# Antibody Fv edits against a membrane-bound inhibitor of c-type lysozyme

The starting design is an antibody Fv set against the membrane-bound lysozyme inhibitor of c-type lysozyme from Pseudomonadota. Nothing here has been tested at the bench: all structures and all effects on binding are computed.

Target sequence: MRQMRQSRARSEGGAALLWALTLVTAGPSVAAAPWPFEGVWDCEVGTFTFTGSDYDSGEAPMPIVDIAPEGDTFTLTFEDDYQLSLAMNPDGTMTWFSPVSGDSFLCRRTP

Starting design: VH: EVQLQQSGPELVKPGASVKMSCKASGYPFSDYDMHWVKQKPGQGLEWIGYIFPLNGKTKYNEKFKGKATLTSDKSSSTAYMELSSLTSEDSAVYYCARGTRMKYWGQGTLVTVSA VL: DIVMTQSPATLSVTPGDRVSLSCRASQSIDNYLHWYRQKSHESPRLLIKYASTLLSGIPSRFSGSGSGSDFTLSINSVEPEDVGVYYCQNPNYDPLTFGSGTKLEIK

This is the structural model for those sequences.
Amino acid sequence: MRQMRQSRARSEGGAALLWALTLVTAGPSVAAAPWPFEGVWDCEVGTFTFTGSDYDSGEAPMPIVDIAPEGDTFTLTFEDDYQLSLAMNPDGTMTWFSPVSGDSFLCRRTP
Amino acid sequence: EVQLQQSGPELVKPGASVKMSCKASGYPFSDYDMHWVKQKPGQGLEWIGYIFPLNGKTKYNEKFKGKATLTSDKSSSTAYMELSSLTSEDSAVYYCARGTRMKYWGQGTLVTVSA
Amino acid sequence: DIVMTQSPATLSVTPGDRVSLSCRASQSIDNYLHWYRQKSHESPRLLIKYASTLLSGIPSRFSGSGSGSDFTLSINSVEPEDVGVYYCQNPNYDPLTFGSGTKLEIK
Repeated sequence: MRQMRQSRARSEGGAALLWALTLVTAGPSVAAAPWPFEGVWDCEVGTFTFTGSDYDSGEAPMPIVDIAPEGDTFTLTFEDDYQLSLAMNPDGTMTWFSPVSGDSFLCRRTP
Repeated sequence: EVQLQQSGPELVKPGASVKMSCKASGYPFSDYDMHWVKQKPGQGLEWIGYIFPLNGKTKYNEKFKGKATLTSDKSSSTAYMELSSLTSEDSAVYYCARGTRMKYWGQGTLVTVSA
Repeated sequence: DIVMTQSPATLSVTPGDRVSLSCRASQSIDNYLHWYRQKSHESPRLLIKYASTLLSGIPSRFSGSGSGSDFTLSINSVEPEDVGVYYCQNPNYDPLTFGSGTKLEIK
């Protein structure tokens, strides 16, 4: 691992107020859409769960400190600057990658 | 709170092997790499390697390949290091430290190799 | 291997002094440089990450600077509790390496 990527806070959805009259916009206050990686995944070595705020590899949830999106790839940062890279694949699978160990897993969303 | 509790001191003879432990608590053990560091008495720090408990993958400083073996047990949140073919050069304090930053360190395990 | 060279080997100071500890890498390591303090009979404690970022709970009298191959840890007013050996570290480029240390003494 050569360098730490600066993360960008992404605030998405939420309270975007448009004073322009649009009858086609979504209704009142809607919760932000989940990140594409959110869900429960079968990742070869175990079941991994991602929410908007936590990652759980099967032992205990680990708070996500930052999410840096770049196209269909998301860099998640945790306590003590630990990082994971999640790449959303066109076929609906996800590639989980650890820049620390250099390992990757192919993850399939569980029904 | 994150804590790393290492096993007690070892007095061993040349040619033997020793296995020490590092028990982790206060965080998801399998999700952080565990590093091991050597410190000879009155001397500096030397990186031995790490293990990533999620999949058991290890990386070693080339100087310690064949000398040190890193393993872990996710069910007990414990990392292990075994040193083989001990010589007086292996007499040192050995630390475990949680990566990536080595922010959290165990208290060290003293190994004394004595004829 | 990246060799980390620290100077001076020993620094004897009076409380209240401003001190600077030098660390030089044998090749560029960008800002991937950490500083530790080890007190007698204790494990090392991480003080500064990425050359200049102070860890939470470390007194503001500590600071770090530099990039590339030359780095400095500064203490702007030394206190008796700062006694110990200070190590710099290449935490990124394989194999990870530590400097030989600078011993800080009060006298």

Numbering is sequential along each chain. Binder residues are labelled VH or VL, and unlabelled residues belong to the target.

VH makes most of the initial contacts. CDR-H1 lies along S57, E59 and M62, while CDR-H2 meets F48, W96, D103 and F105. Basic residues in CDR-H3 face the acidic run E79, D80 and D81, and VL reaches D81 and R2. Each candidate is built on the incumbent, the best design so far, and compared with it.

## VH Y32→D and VH Y50→N

In CDR-H1, VH Y32 packs against M62 and Y82 and hydrogen-bonds to the E79 backbone. In CDR-H2, VH Y50 only grazes V100 and S101. Together the edits are predicted to be deleterious, and the starting design stays.

The aspartate scarcely reaches Y82, the asparagine holds no steady contact, and the Fv shifts. Replacing a ring with a short acid beside an acidic patch is a plausible cause, although neither edit is tested alone.

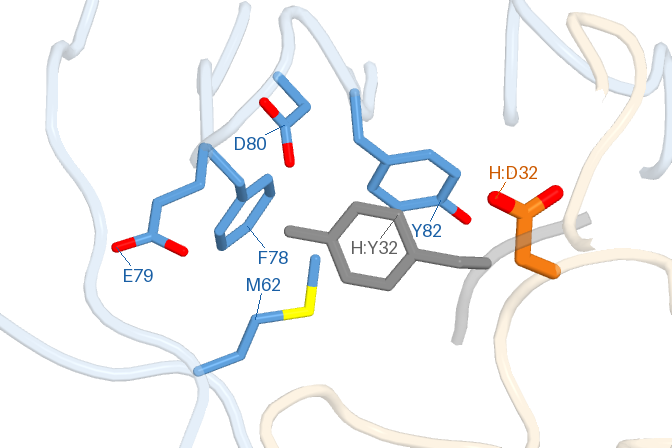
VH Y32→D near target M62, E79 and Y82, with the old side chain gray, the new one orange and target residues blue. Dashes in these pictures mark polar contacts in a single prediction; the description keeps to bonds found in a majority of the models.

## VH F52→H

VH F52, in CDR-H2, rests against Y82, W96 and S101. Histidine is predicted to be strongly deleterious, and the edit is dropped.

The complex cannot be modelled with confidence, so there are no new contacts to explain the result. Keeping a ring of similar size is evidently not enough.

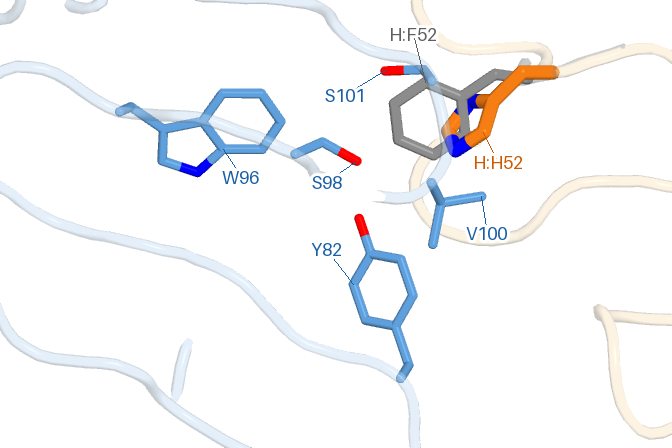
VH F52→H beside target Y82, W96 and S101.

## VH S30→T and VH D31→L

Within CDR-H1, VH S30 hydrogen-bonds to E59 through both backbone and side chain, and VH D31 bonds to S57 while packing against M62. This candidate is predicted to be severely deleterious and is set aside.

No reliable binding arrangement emerges. Leucine cannot make the side-chain bond to S57, and threonine's methyl might crowd the loop, but either edit could be responsible.

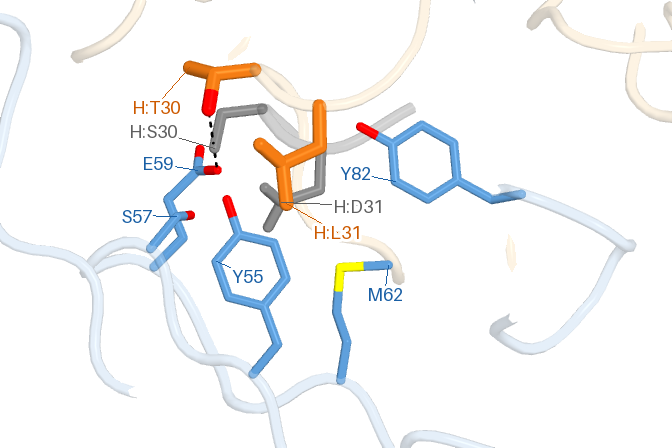
VH S30→T and VH D31→L near target S57, E59 and M62.

## VH L54→V

VH L54 extends from CDR-H2 to the aromatic pair F48 and W96. Shortening it to valine is predicted to be highly deleterious, so leucine remains.

The placement of the Fv becomes uncertain. Valine is also hydrophobic, but it branches close to the backbone and probably cannot reach far enough into this patch.

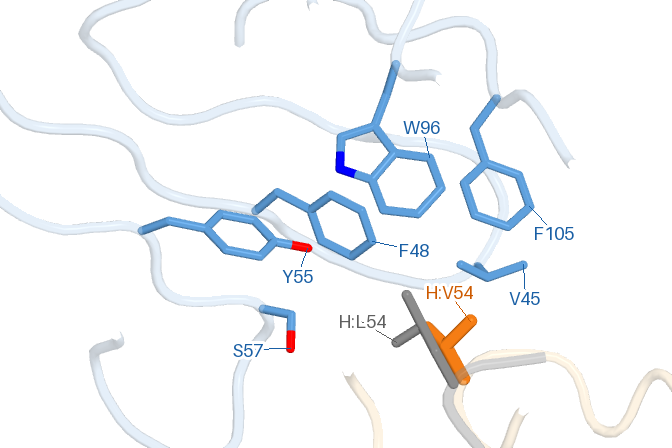
VH L54→V facing target F48, W96 and F105.

## VH R101→T and VL N92→L

VH R101, in CDR-H3, packs against D80 and D81 and forms a salt bridge with D81. VL N92, in CDR-L3, just brushes R2. The pair is predicted to be beneficial, and this candidate becomes the incumbent.

VH T101 packs against D80 and hydrogen-bonds to it through backbone and side chain, while VH T100 gains a backbone bond to D80. VL L92 only skims R2 and R5. A close hydrogen-bond network may be worth more here than a flexible salt bridge, though the two edits are not separated.

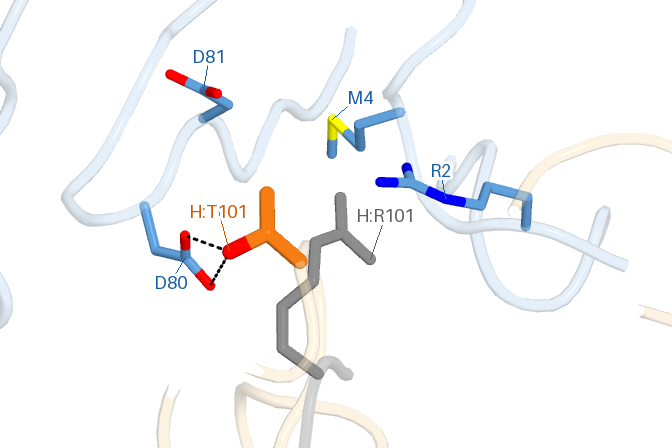
VH R101→T beside target D80 and D81.

## VH Y32→R

In the new incumbent, VH Y32 packs against M62, E79 and Y82 and retains its bond to the E79 backbone. Arginine is predicted to be markedly deleterious and is not kept.

It still touches M62 and Y82 and adds a salt bridge to D80. However, the Fv moves, VH R98 loses its bridge to E79, and VH T100 and VH T101 lose their backbone bonds to D80. Both candidates lacking this tyrosine shift, suggesting that it helps seat the antibody.

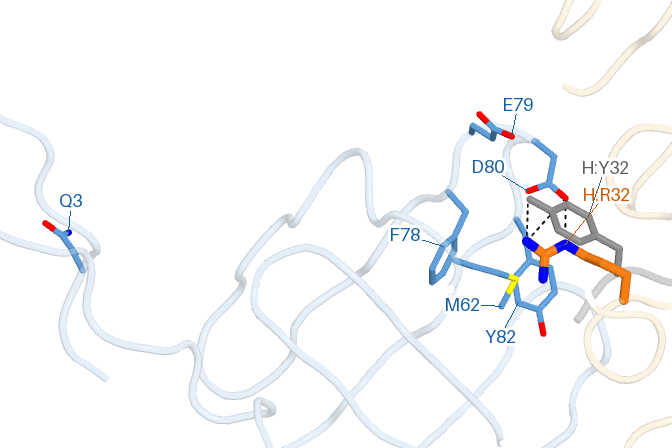
VH Y32→R among target M62, E79, D80 and Y82.

## VH L54→M

This edit again replaces the leucine lying against F48 and W96. Methionine is predicted to be neutral, leaving the incumbent in place.

It keeps both contacts and also reaches V45 and F105. Taken with valine, this suggests that the patch needs a hydrophobic side chain with at least leucine's reach, and that extra length adds little.

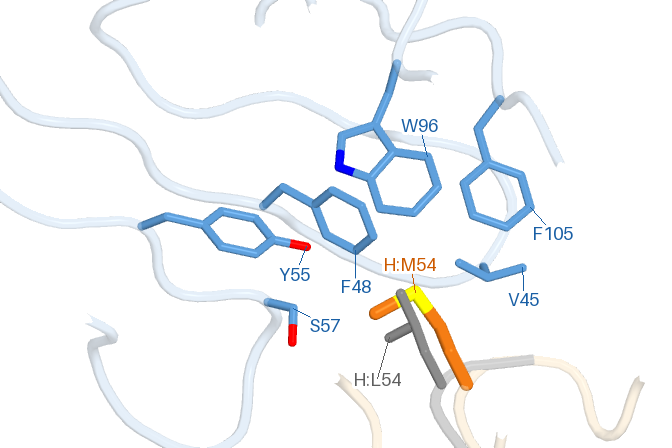
VH L54→M facing target V45, F48, W96 and F105.

## VH P28→Y and VH T100→Q

VH P28 in CDR-H1 lies against M62, and VH T100 in CDR-H3 hydrogen-bonds with D80. The combination is predicted to be strongly deleterious, and both edits are discarded.

No trustworthy model of the complex results. Losing proline could loosen CDR-H1, and a longer glutamine could disturb the fit at D80, but their effects cannot be told apart.

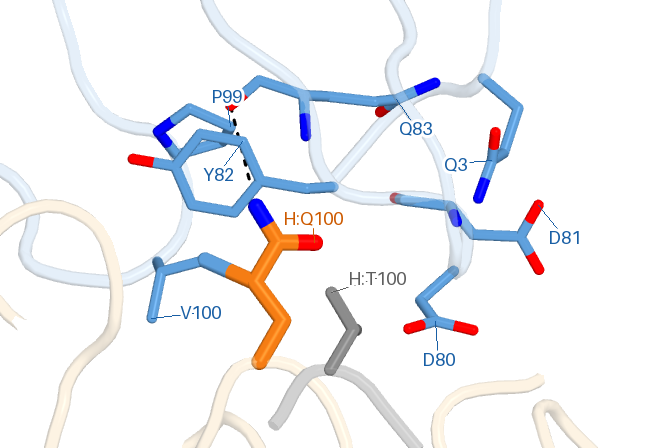
VH T100→Q near target D80, D81, Y82 and V100.

## VL L92→Y

VL L92 makes only glancing contact with R2 and R5. Tyrosine is predicted to be neutral, and the leucine stays.

The ring finds no lasting partner. This tolerance hints, without proving, that the earlier paired gain came mainly from VH R101→T.

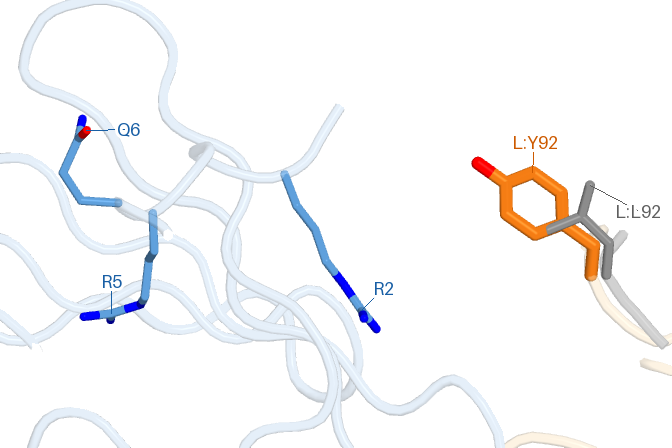
VL L92→Y near target R2, R5 and Q6.

## VH Y27→M

VH Y27, in CDR-H1, has only a marginal contact with E59. The edit is predicted to be deleterious and is not carried forward.

Methionine is just as marginal, yet VH R98 loses its salt bridges to E79 and D80, and VH T101 loses its backbone bond to D80. The tyrosine may support the neighbouring loops from within the antibody.

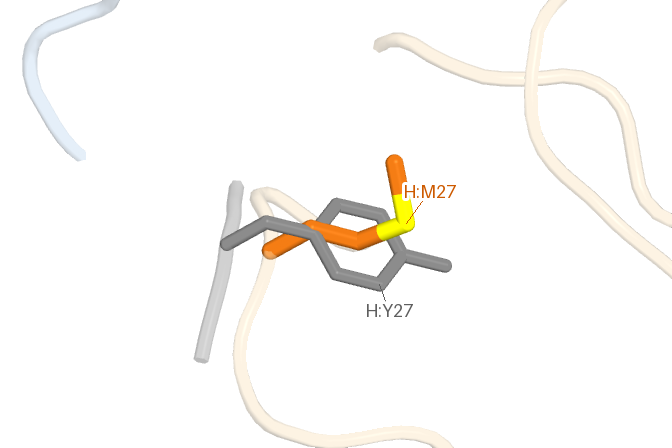
VH Y27→M, with no target residue close enough to be drawn.

## VH N55→S

VH N55, in CDR-H2, hydrogen-bonds to D103. Serine is predicted to be beneficial here and enters the incumbent.

The smaller side chain preserves that bond, while VH K57 loses its salt bridge to D103. A short hydroxyl may fit this site more easily, but the contacts alone do not explain the gain.

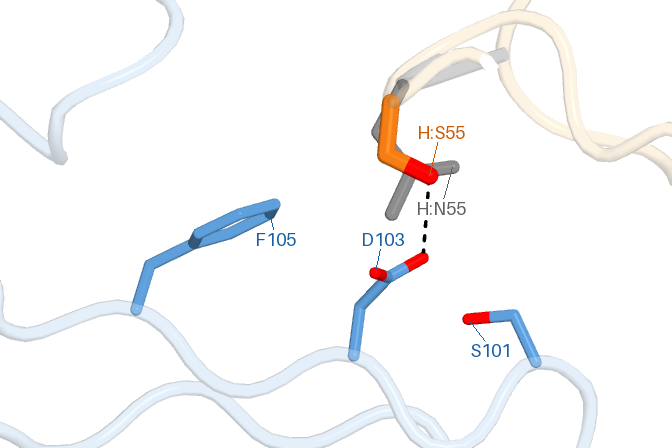
VH N55→S beside target S101, D103 and F105.

## VH S30→E and VL Y50→G

VH S30 hydrogen-bonds to E59, and VL Y50 in CDR-L2 does the same to D81. Changing both is predicted to be severely deleterious, so the incumbent stands.

The glutamate keeps the backbone bond and adds a bond to S57, but brings its negative charge close to E59. Glycine loses hold of D81. Repulsion and the missing bond may each contribute.

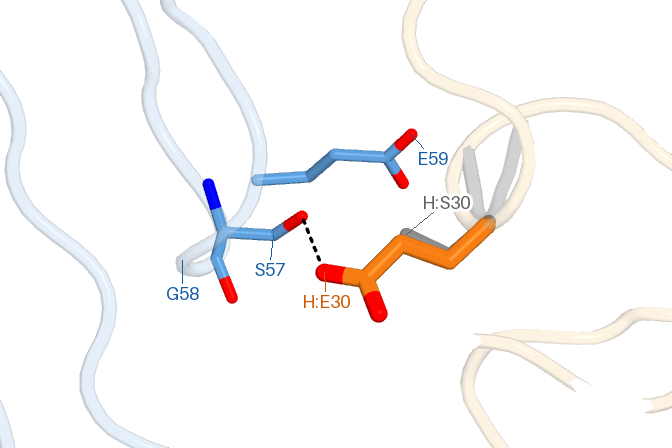
VH S30→E near target S57, G58 and E59.

## VL D94→I

VL D94, in CDR-L3, touches M1 at the target's N-terminus. The candidate with isoleucine is predicted to be neutral and is not adopted.

The M1 contact disappears at no evident cost, suggesting that it contributes little.

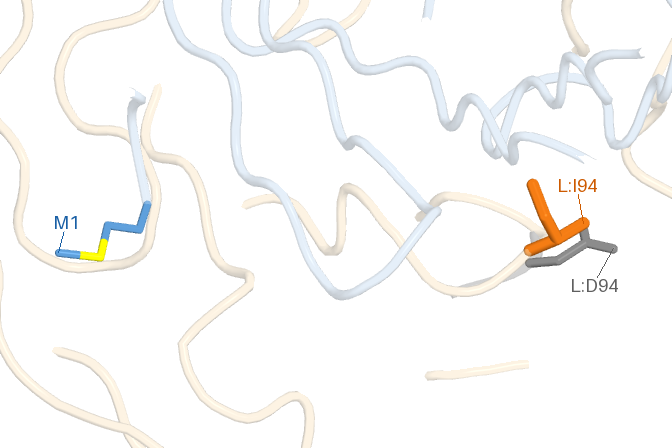
VL D94→I near target M1.

## VL Y93→N

VL Y93, also in CDR-L3, has no persistent contact with the target. Asparagine is predicted to be neutral, and tyrosine is retained.

The new residue is equally unengaged, consistent with a position at the fringe of the interface.

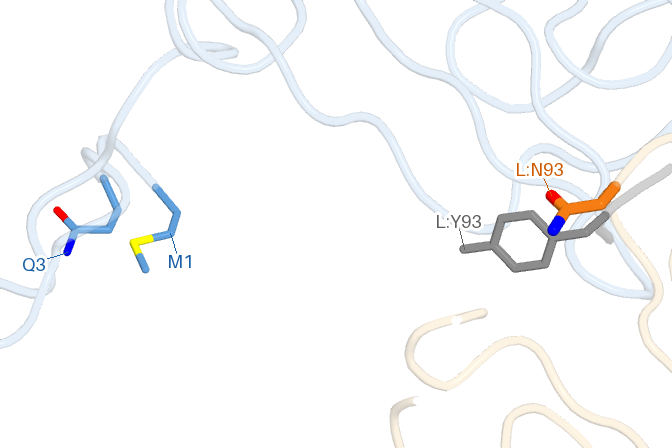
VL Y93→N near target M1 and Q3.

## VH T100→K

VH T100 hydrogen-bonds with D80 and, in this incumbent, packs against M4. Lysine is predicted to be deleterious, so threonine stays.

Despite the acids nearby, lysine merely grazes V100. VH T101 loses its packing and backbone bond to D80, and VH K103 loses its salt bridge to E79. As the glutamine candidate also hints, a compact residue seems to suit this position.

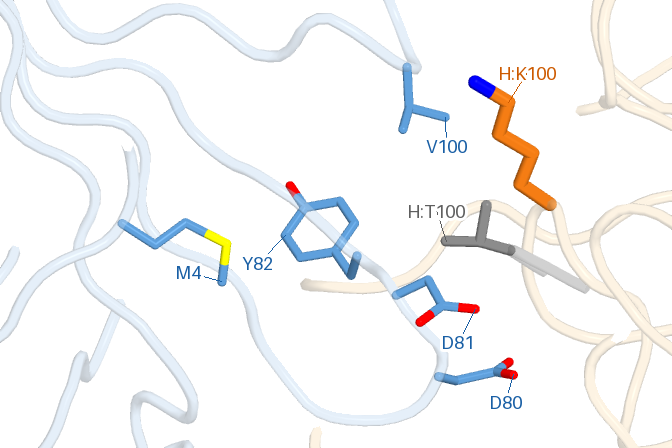
VH T100→K near target D80, D81 and V100.

## VH F52→S

VH F52 now packs against W96, S101 and D103. Serine is predicted to be beneficial, and the edit is kept.

VH S52 hydrogen-bonds to D103. VH L54 gains packing on F105, VH D33 meets S101, and VH Y32 adds a bond to E79, while VH K57 lets go of S101 and D103. A small hydroxyl may let the loop settle in a way that neither phenylalanine nor histidine allows. Histidine was tried in an earlier background, however, so that comparison is imperfect.

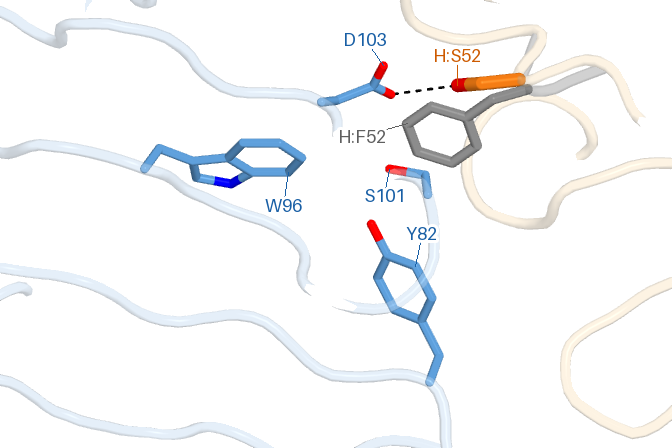
VH F52→S beside target W96, S101 and D103.

## The final design

The best design carries VH F52→S, VH N55→S, VH R101→T and VL N92→L. It is predicted to be a large improvement on the start, and its interface is modelled with confidence.

Final design: VH: EVQLQQSGPELVKPGASVKMSCKASGYPFSDYDMHWVKQKPGQGLEWIGYISPLSGKTKYNEKFKGKATLTSDKSSSTAYMELSSLTSEDSAVYYCARGTTMKYWGQGTLVTVSA VL: DIVMTQSPATLSVTPGDRVSLSCRASQSIDNYLHWYRQKSHESPRLLIKYASTLLSGIPSRFSGSGSGSDFTLSINSVEPEDVGVYYCQNPLYDPLTFGSGTKLEIK

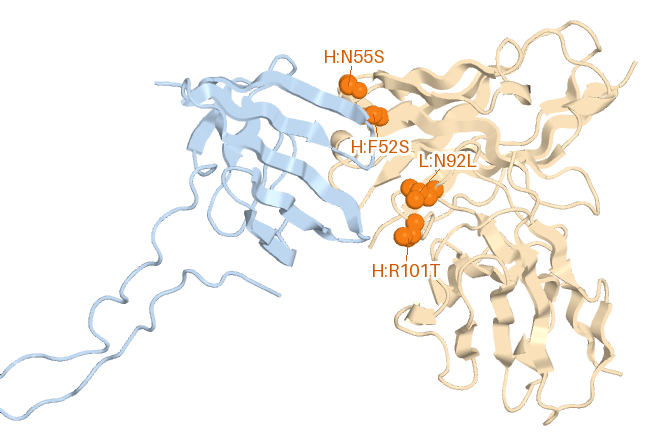
The whole final complex, with the target pale blue, the binder pale orange and side chains that differ from the start as orange spheres.

## What this target wants from a binder

At the acidic run from E79 to D81, the predictions favor compact hydrogen-bonding residues, VH T100 and VH T101, backed by salt bridges from VH R98, VH K103 and the framework residue VL K49. VL Y50 adds a hydrogen bond to D81. At D103 they favor small hydroxyls, VH S52 and VH S55. The patch formed by V45, F48, W96 and F105 suits leucine or methionine at VH 54.

In CDR-H1, they favor keeping VH Y32 against M62 and Y82, and VH Y27 as a likely support. On the weaker evidence of paired edits, VH S30 and VH D31 are best left bonded to E59 and S57.

The predictions disfavor a charged residue at VH 32, lysine at VH 100, histidine at VH 52, valine at VH 54 and probably an acid beside E59. Single edits at VL 92 to 94, near the target's N-terminus, make little predicted difference.